The target is an ESAT-6-like protein from Bacilli, or possibly one domain of it.

Target sequence: MSGQIRMSPAELRDRSKTYGRKGQDIEQILRELEQLQEQLRGEWEGEAFRKFDDQFQQLKPKVTDFSNLMHQIEQQLSKTATAVEENDAALSRNFGLN

Starting antibody Fv, with each chain numbered sequentially: VH: EVQLVESGGGLVQPGGSLRLSCAASGFRFEYYEMNWVRQAPGKGLEWVSYINSMSDFIYYADSVKGRFTISRDNAKNSLYLQMNSLRAEDTAVYYCARDDLFEDETAVTGFFDYWGQGTLVTVSS VL: DIVMTQSPLSLPVTPGEPASISCRSSQSVLQFTGNSYLDWYLQKPGQSPQLLIYLASNRFSGVPDRFSGSGSGTDFTLKISRVEAEDVGVYYCMQNYYLYTFGQGTRLEIK

Co-folded model of the target and the binder:
Amino acid sequence: MSGQIRMSPAELRDRSKTYGRKGQDIEQILRELEQLQEQLRGEWEGEAFRKFDDQFQQLKPKVTDFSNLMHQIEQQLSKTATAVEENDAALSRNFGLN
Amino acid sequence: EVQLVESGGGLVQPGGSLRLSCAASGFRFEYYEMNWVRQAPGKGLEWVSYINSMSDFIYYADSVKGRFTISRDNAKNSLYLQMNSLRAEDTAVYYCARDDLFEDETAVTGFFDYWGQGTLVTVSS
Amino acid sequence: DIVMTQSPLSLPVTPGEPASISCRSSQSVLQFTGNSYLDWYLQKPGQSPQLLIYLASNRFSGVPDRFSGSGSGTDFTLKISRVEAEDVGVYYCMQNYYLYTFGQGTRLEIK
């Protein structure tokens, strides 16, 4: 059997916004860490820092990708909620529920 | 007709408590996230708190965190703000605001499309 | 917190002339999809705020086309092409990129 949606449109919409807000939280955490990294770059010199900083720069796009995924999930869930809500309204009209 | 009606404001001494209510009508209250926004007399708008539809995701402004508690009762179409340890700087008109969803191919966001008339809270000796 | 700074704070205008209000954020409110999470609200005298513009440039339903929003990232502008008497009030920008922060407000008055 294929999967089915057991969550109301309102619940789906609520969950979609939660993913979006978590994506925003991740982006803000990354910005705060970038500010700290810039401060360290001005105060810490040498090979150990350069290696640490290289690892941080390689990490950034992965964190950005994860945040972008949260926003993509938000959009998918929101569109699904809208589609389910529109279908339910059409069915209600067909059954004479005015 | 969407309506939001705040109540519970009044005069209270510093350190006191008040509970604000917001009665919603004209829409499916359980479908919407809700916010409290305040405005000190003669001043600008300040966001206070957010609650999602299921009451399991909540944010507070730093200025009120630990002192205020947002809640809702979807069966009664009501939003609440419990305010404890009140300070003079909490004096304001408090609005409840409905957070409505916008979506398209590139964006999902909310905006405050309906606001109540506000209820005045005065904190003074 | 993201700080929103408006200028001017007071804006007297002659009816029929244009008006322009600036809003600047302390950090970018631009999401990777190209959308800036900035709204404009108007609070008319004695009234609750009402939404004018969302996502920097989209007019909310029922808002006259003399209102337009522009900008991206950190710098935003609300323009009124020809001010009418009913436009009097305080205009607020608000970011909703991370939590919610309002600007200080710009009081638009008729000279």

Nothing here is measured in a lab: all structures and outcomes are computed predictions.

## Heavy-chain 56

The starting design has no reliable pose, so its contacts are unknown. Should I worry about changing heavy-chain aspartate 56 to glutamine, in CDR-H2?

Yes, binding is predicted to worsen. The substitution removes a negative charge, but the variant also lacks a reliable pose, so no contact explains the drop.

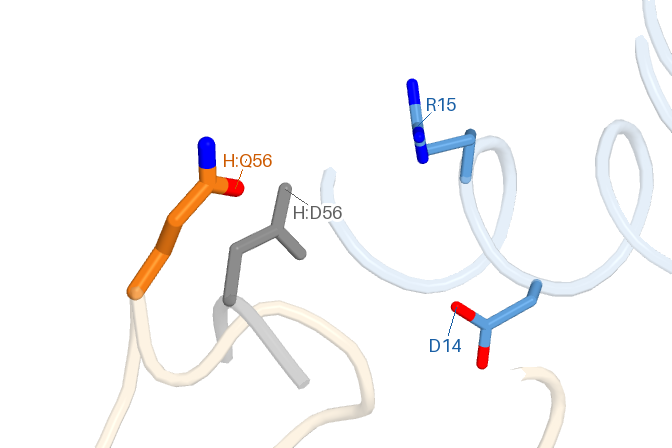
Heavy-chain aspartate 56 to glutamine near target Asp14 and Arg15, with the old side chain gray, the new one orange and target residues blue. These views use one predicted model apiece and draw its polar contacts as dashes; only those that persist from model to model count as bonds in the text.

## Heavy-chain 103, 105 and 110

This variant changes heavy-chain glutamate 103 to glutamine, glutamate 105 to threonine and glycine 110 to asparagine, all in CDR-H3. True or false: it binds less tightly than the starting design?

False; predicted binding is roughly equal. The loop sheds two negative charges, and the pose stays uncertain. The starting design is retained.

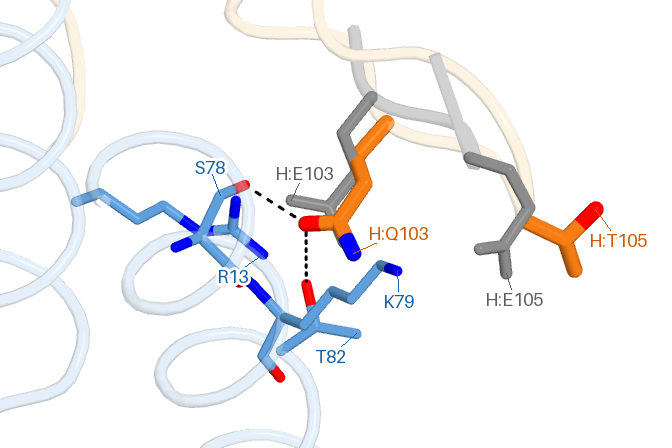
Heavy-chain glutamate 103 to glutamine and glutamate 105 to threonine, with target Arg13, Ser78, Lys79 and Thr82.

## Heavy-chain 52

How does binding shift, if at all, on changing heavy-chain asparagine 52 to aspartate, in CDR-H2?

The prediction shifts downward. Aspartate keeps the shape but trades a hydrogen-bond donor for a negative charge. Without a trustworthy pose for either design, the cause remains open.

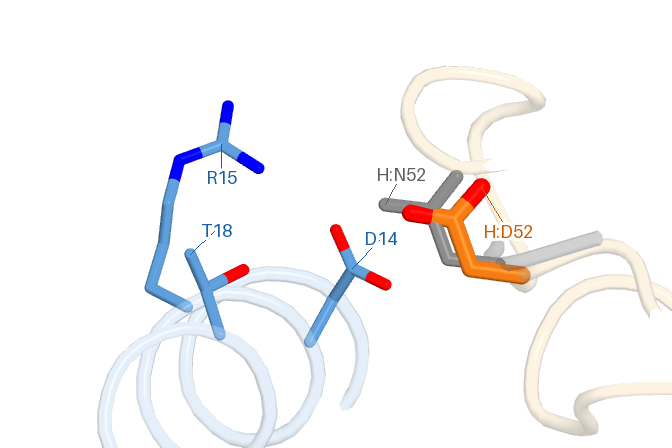
Heavy-chain asparagine 52 to aspartate, with target Asp14, Arg15 and Thr18.

## Light-chain 31

Might changing light-chain glutamine 31 to arginine, in CDR-L1, wreck binding?

No, it is predicted to enhance it, and a credible pose appears. The arginine forms a salt bridge with target Glu27, and both hydrogen-bonds to and packs against His71. Its reach and positive charge probably help it bridge these helical positions. This becomes the best design so far.

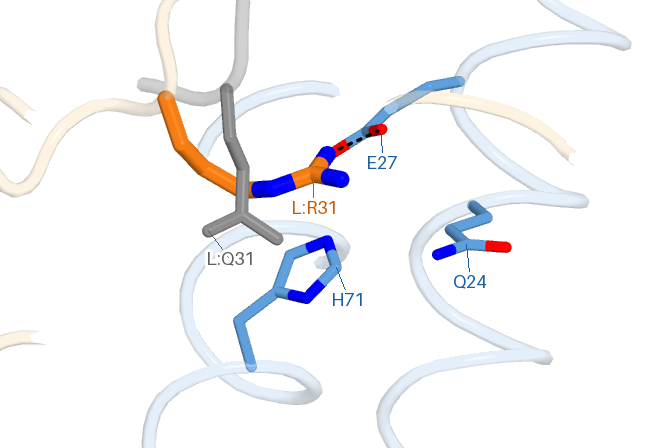
Light-chain glutamine 31 to arginine, with target Gln24, Glu27 and His71.

## Light-chain 32

Light-chain Phe32, in CDR-L1, rests against target Asn68 and Gln72. True or false: changing phenylalanine 32 to lysine loosens binding?

True, the variant is predicted to bind less tightly, and its pose becomes uncertain. A flexible, charged side chain probably cannot replace the broad, nonpolar face of the ring.

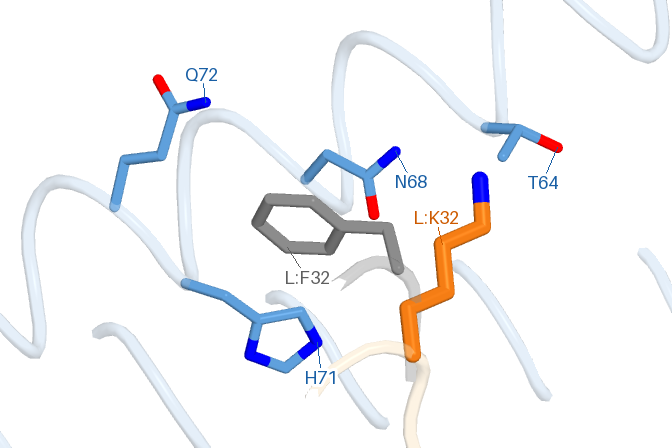
Light-chain phenylalanine 32 to lysine, with target Thr64, Asn68, His71 and Gln72.

## Light-chain 32 again

What happens to binding on changing light-chain phenylalanine 32 to histidine, which puts a different ring beside target Asn68 and Gln72?

Predicted binding falls, again without a dependable pose. Histidine is aromatic but smaller and more polar, so both results suggest that this site prefers a large hydrophobic group. Phenylalanine stays.

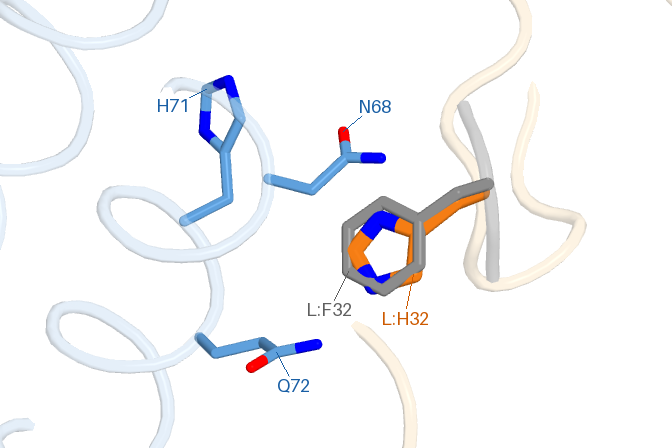
Light-chain phenylalanine 32 to histidine, with target Asn68, His71 and Gln72.

## Heavy-chain 54 and 101, light-chain 31

Heavy-chain Met54 lies against target Asp14 and Arg15, and heavy-chain Leu101 against Arg13 and Lys17, while light-chain Arg31 holds Glu27 and His71. Is it risky to change methionine 54 to glutamine, leucine 101 to phenylalanine and arginine 31 to glycine together?

No, predicted binding seems unaffected. Gln54 keeps both partners, Phe101 keeps only Lys17, and Gly31 just grazes Glu27. The pose moves: heavy-chain Glu103 loses target Lys79 and Thr82, while CDR-L1 gains hydrogen bonds to target Gln28 and Arg31. These gains may offset the losses. None of the substitutions is kept.

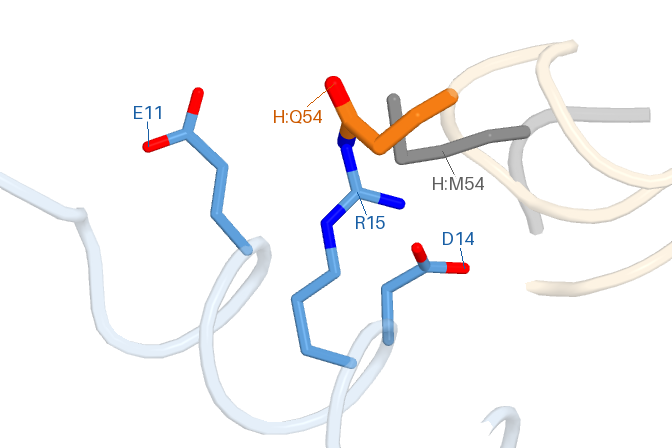
Heavy-chain methionine 54 to glutamine, with target Glu11, Asp14 and Arg15.

## Heavy-chain 107

Heavy-chain Ala107, in CDR-H3, only brushes target Gln75. True or false: changing alanine 107 to valine weakens binding?

False; the variant is predicted to bind more tightly and becomes the best design so far. Valine also only brushes Gln75, so the contacts do not explain the gain. Its branched side chain might steady the loop.

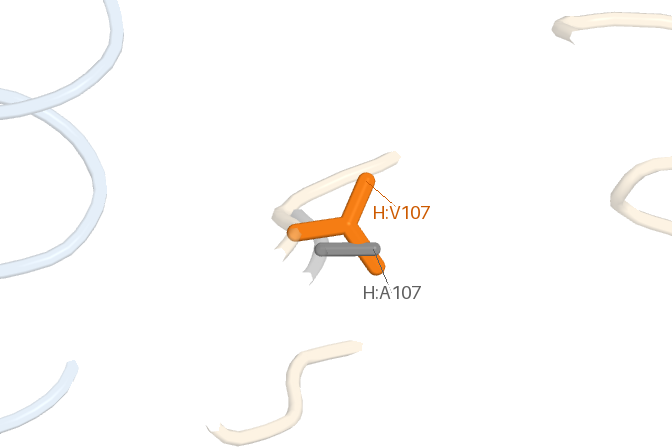
Heavy-chain alanine 107 to valine, with no target residue close enough to draw.

## Heavy-chain 57 and 99

Heavy-chain Phe57 packs against target Lys22, and heavy-chain Asp99 forms a salt bridge with Arg21. Which way does binding go on changing phenylalanine 57 to histidine and aspartate 99 to glutamate?

The prediction goes up, and both are carried forward. His57 meets Thr18, Arg21 and Lys22, and Glu99 keeps the salt bridge, though heavy-chain Met54 leaves target Arg15. A polar ring or a longer acid may suit this basic patch, but their effects cannot be separated.

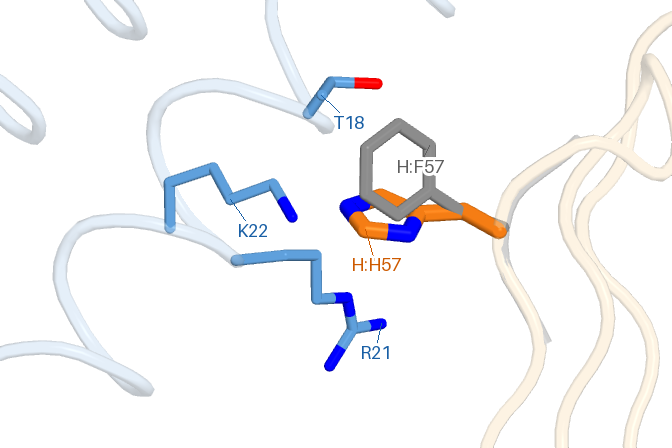
Heavy-chain phenylalanine 57 to histidine, with target Thr18, Arg21 and Lys22.

## Heavy-chain 50

Heavy-chain Tyr50, in CDR-H2, lies against target Arg21. Should I be concerned about changing tyrosine 50 to lysine?

Yes, binding is predicted to worsen greatly. Lysine finds no lasting partner, heavy-chain Glu99 loses its salt bridge to Arg21, and heavy-chain Tyr59 loses target Asp25. An aromatic face makes a good seat for arginine, whereas another positive charge probably repels it.

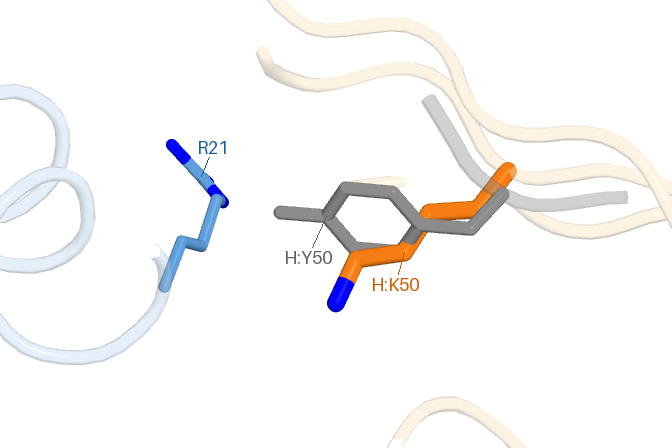
Heavy-chain tyrosine 50 to lysine, with target Arg21.

## Heavy-chain 103 and 104, light-chain 31

Heavy-chain Glu103 hydrogen-bonds to target Ser78 and Thr82 and touches Lys79. Heavy-chain Asp104 makes a backbone hydrogen bond with Gln75, and light-chain Arg31 holds Glu27 and His71. True or false: changing glutamate 103 to leucine, aspartate 104 to tryptophan and arginine 31 to histidine loosens binding?

True, predicted binding is far weaker, and no reliable pose remains. Disturbing polar contacts on both chains at once may be too much, though no single substitution can be blamed.

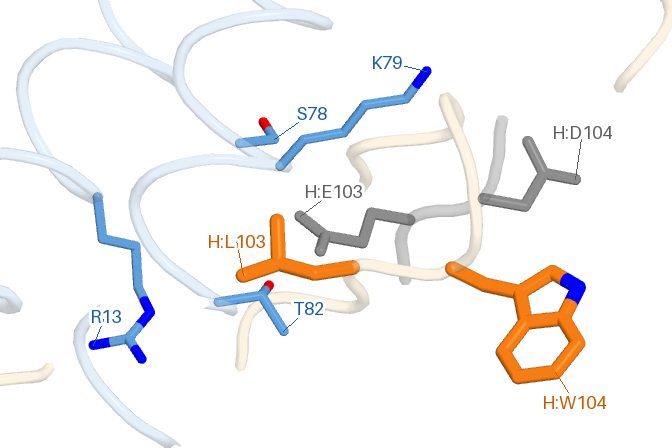
Heavy-chain glutamate 103 to leucine and aspartate 104 to tryptophan, with target Arg13, Ser78, Lys79 and Thr82.

## Heavy-chain 30

Heavy-chain Glu30, in CDR-H1, has no lasting contact with the target. Does binding shift on changing glutamate 30 to aspartate?

The prediction stays about level. Aspartate has no partner either, though heavy-chain Met54 regains target Arg15. Shortening an unengaged acid probably matters little, and the substitution is left out.

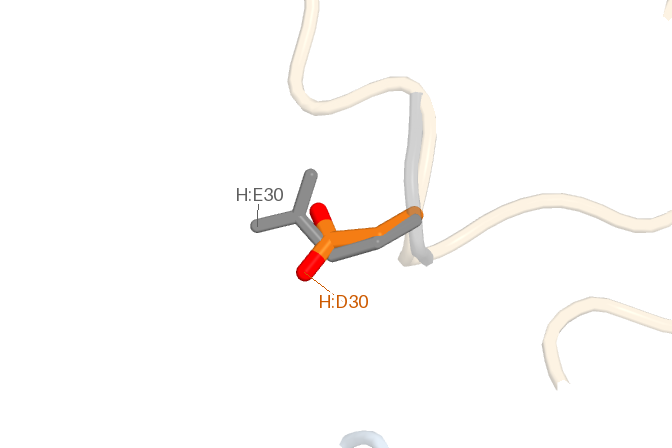
Heavy-chain glutamate 30 to aspartate, with no target residue close enough to draw.

## Light-chain 30

Light-chain Leu30, in CDR-L1, makes no persistent target contact. Could changing leucine 30 to glutamine damage binding?

Yes, predicted binding worsens sharply, and the pose becomes unreliable. Direct contacts offer no explanation. Leucine may support the loop's shape in this particular design.

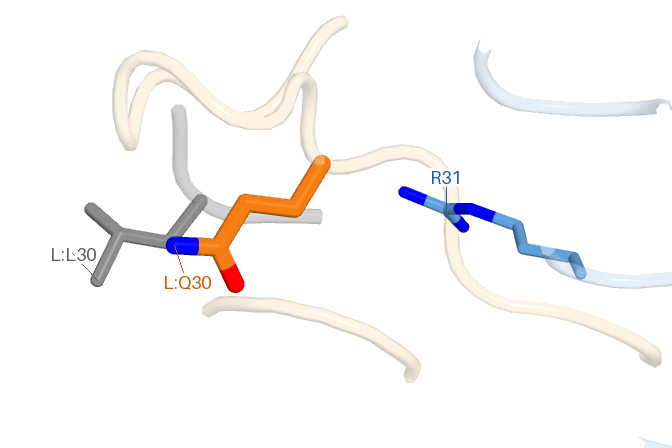
Light-chain leucine 30 to glutamine, with target Arg31.

## Heavy-chain 52 and 110

Heavy-chain Asn52 hydrogen-bonds to target Asp14, and heavy-chain Gly110 grazes Lys17. True or false: changing asparagine 52 to glycine and glycine 110 to alanine weakens binding?

True, the variant is predicted to bind much less tightly. Gly52 loses contact, while Ala110 still grazes Lys17. Heavy-chain Ser53 loses its backbone hydrogen bond to Asp14, and heavy-chain Glu33 its salt bridge to Arg21, despite gains elsewhere.

The amide at position 52 probably helps secure Asp14, which would also fit the earlier drop with aspartate, a like charge. Alanine may share the blame.

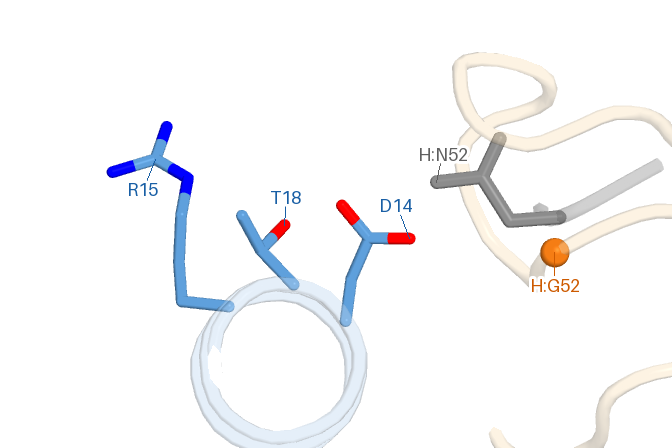
Heavy-chain asparagine 52 to glycine, with target Asp14, Arg15 and Thr18.

## Heavy-chain 110

With heavy-chain Gly110 just reaching target Lys17, how does binding respond to changing glycine 110 to serine?

The prediction shifts downward. Serine hydrogen-bonds to Lys17 and heavy-chain Glu99 gains a salt bridge there, but heavy-chain Glu33 loses its bridge to Arg21. The rearrangement may cost more than the new bonds repay, so glycine stays.

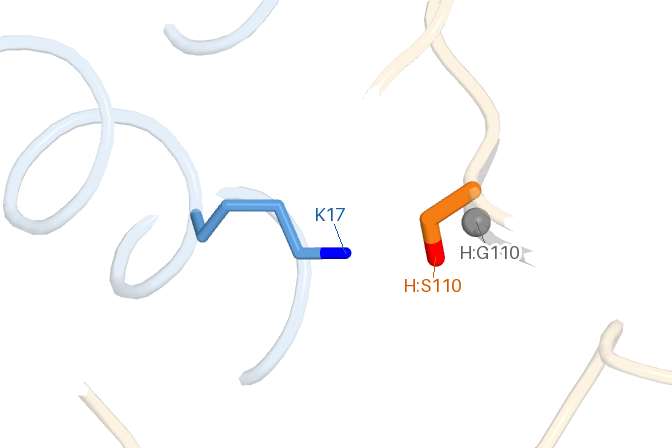
Heavy-chain glycine 110 to serine, with target Lys17.

## Heavy-chain 57, light-chain 30 and 37

Heavy-chain His57 packs against target Thr18, Arg21 and Lys22, while light-chain Leu30 and Tyr37 have no steady partners. Should I worry about changing histidine 57 to threonine, leucine 30 to glutamine and tyrosine 37 to leucine together?

No, binding is predicted to improve, and all three are carried forward. Thr57 only skims Arg15, Thr18 and Arg21, Gln30 makes a backbone hydrogen bond with target Arg31, and Leu37 brushes Gln24. Heavy-chain Tyr31 gains packing against target Pro9 and Glu85, while heavy-chain Glu33 loses contacts with Lys17 and Arg21.

Gln30 alone is strongly unfavorable, so its effect seems to depend on its companions. Their smaller side chains may let the antibody settle differently.

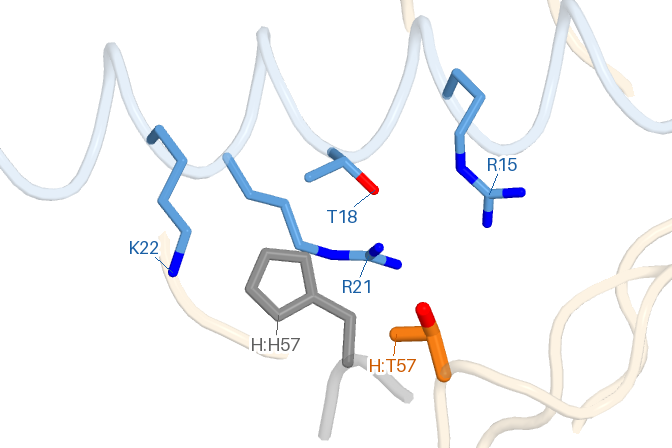
Heavy-chain histidine 57 to threonine, with target Arg15, Thr18, Arg21 and Lys22.

## Heavy-chain 30 and 101, light-chain 98

Heavy-chain Glu30 now grazes target Ala10, heavy-chain Leu101 packs against Arg13, and light-chain Tyr98 brushes Asp25. True or false: changing glutamate 30 to tryptophan, leucine 101 to tryptophan and tyrosine 98 to lysine loosens binding?

False; predicted binding tightens, making this the best design so far. Trp30 packs against Ala10, Trp101 against Arg13 and Lys98 against Gln28. New salt bridges join heavy-chain Arg28 to target Glu85 and heavy-chain Glu103 to Arg13, though Glu103 leaves Lys79. Broader packing and added charge pairs plausibly help, but the credit belongs to the set.

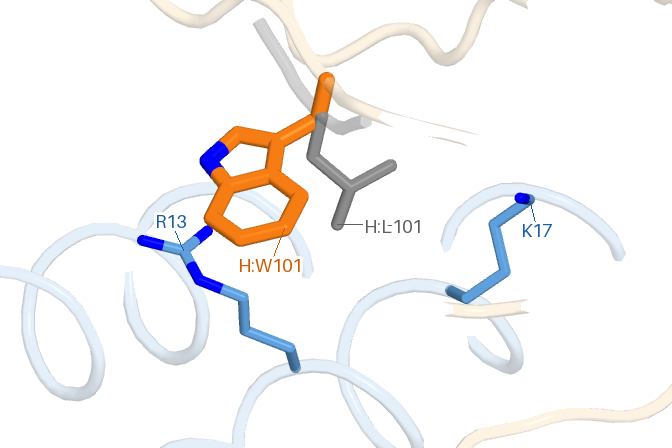
Heavy-chain leucine 101 to tryptophan, with target Arg13 and Lys17.

## Heavy-chain 31

Heavy-chain Tyr31 packs against target Pro9, Ala10, Arg13 and Glu85, and hydrogen-bonds to Arg13. How does binding shift on changing tyrosine 31 to arginine?

The prediction hardly moves. Arginine forms a salt bridge with Glu85 as heavy-chain Arg28 loses its own, and the ring's packing disappears. Light-chain Ser28 regains a hydrogen bond to target Arg31. These trades seem to cancel, and tyrosine stays.

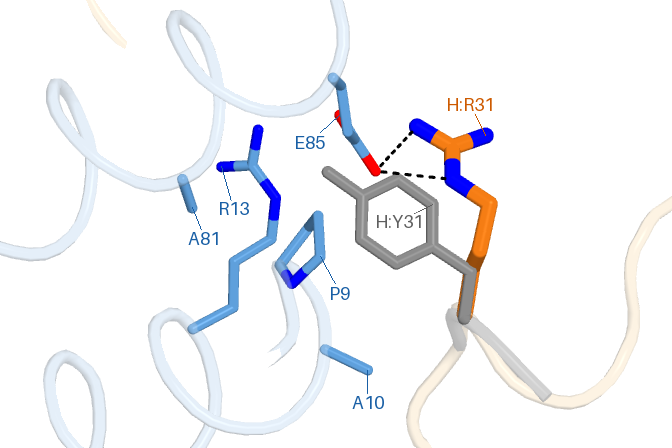
Heavy-chain tyrosine 31 to arginine, with target Pro9, Ala10, Arg13, Ala81 and Glu85.

## What does this target want?

The best design overall carries heavy-chain Trp30, Thr57, Glu99, Trp101 and Val107, with light-chain Gln30, Arg31, Leu37 and Lys98. It has a confidently modelled interface and is predicted to bind far better than the start.

Final sequence: VH: EVQLVESGGGLVQPGGSLRLSCAASGFRFWYYEMNWVRQAPGKGLEWVSYINSMSDTIYYADSVKGRFTISRDNAKNSLYLQMNSLRAEDTAVYYCAREDWFEDETVVTGFFDYWGQGTLVTVSS VL: DIVMTQSPLSLPVTPGEPASISCRSSQSVQRFTGNSLLDWYLQKPGQSPQLLIYLASNRFSGVPDRFSGSGSGTDFTLKISRVEAEDVGVYYCMQNYKLYTFGQGTRLEIK

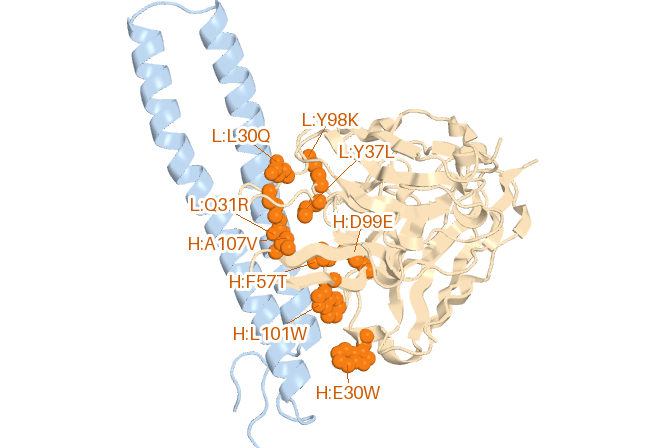
The final complex, with the target pale blue, the binder pale orange and side chains that differ from the start as orange spheres.

On the heavy chain, the predictions favor acids facing the target's basic residues: Asp56 with Arg15, Glu33 and Glu99 with Lys17, Glu103 with Arg13, and Glu105 with Lys79. Aromatic rings supply packing, with Tyr50 and Tyr59 against target Arg21, Tyr31 and Trp101 against Arg13, and Trp30 against Ala10. Target Asp14 suits neutral hydrogen-bond donors, here Asn52 and Ser53, while Glu85 pairs with heavy-chain Arg28. Valine is favored at heavy-chain 107, for reasons the contacts leave unclear.

On the light chain, the predictions favor phenylalanine at 32, which ends up against target Glu27, Leu30, Arg31 and Thr64. Arginine at 31 now reaches target Gln24, His71 and Glu74, although glycine is tolerated in one combination. Light-chain Tyr97 adds hydrogen bonds to target Gln24, Glu27 and Arg31.

The predictions argue against lysine at heavy-chain 50, loss of the amide at heavy-chain 52, serine at heavy-chain 110, polar replacements for light-chain Phe32, and glutamine at light-chain 30 without its accompanying substitutions.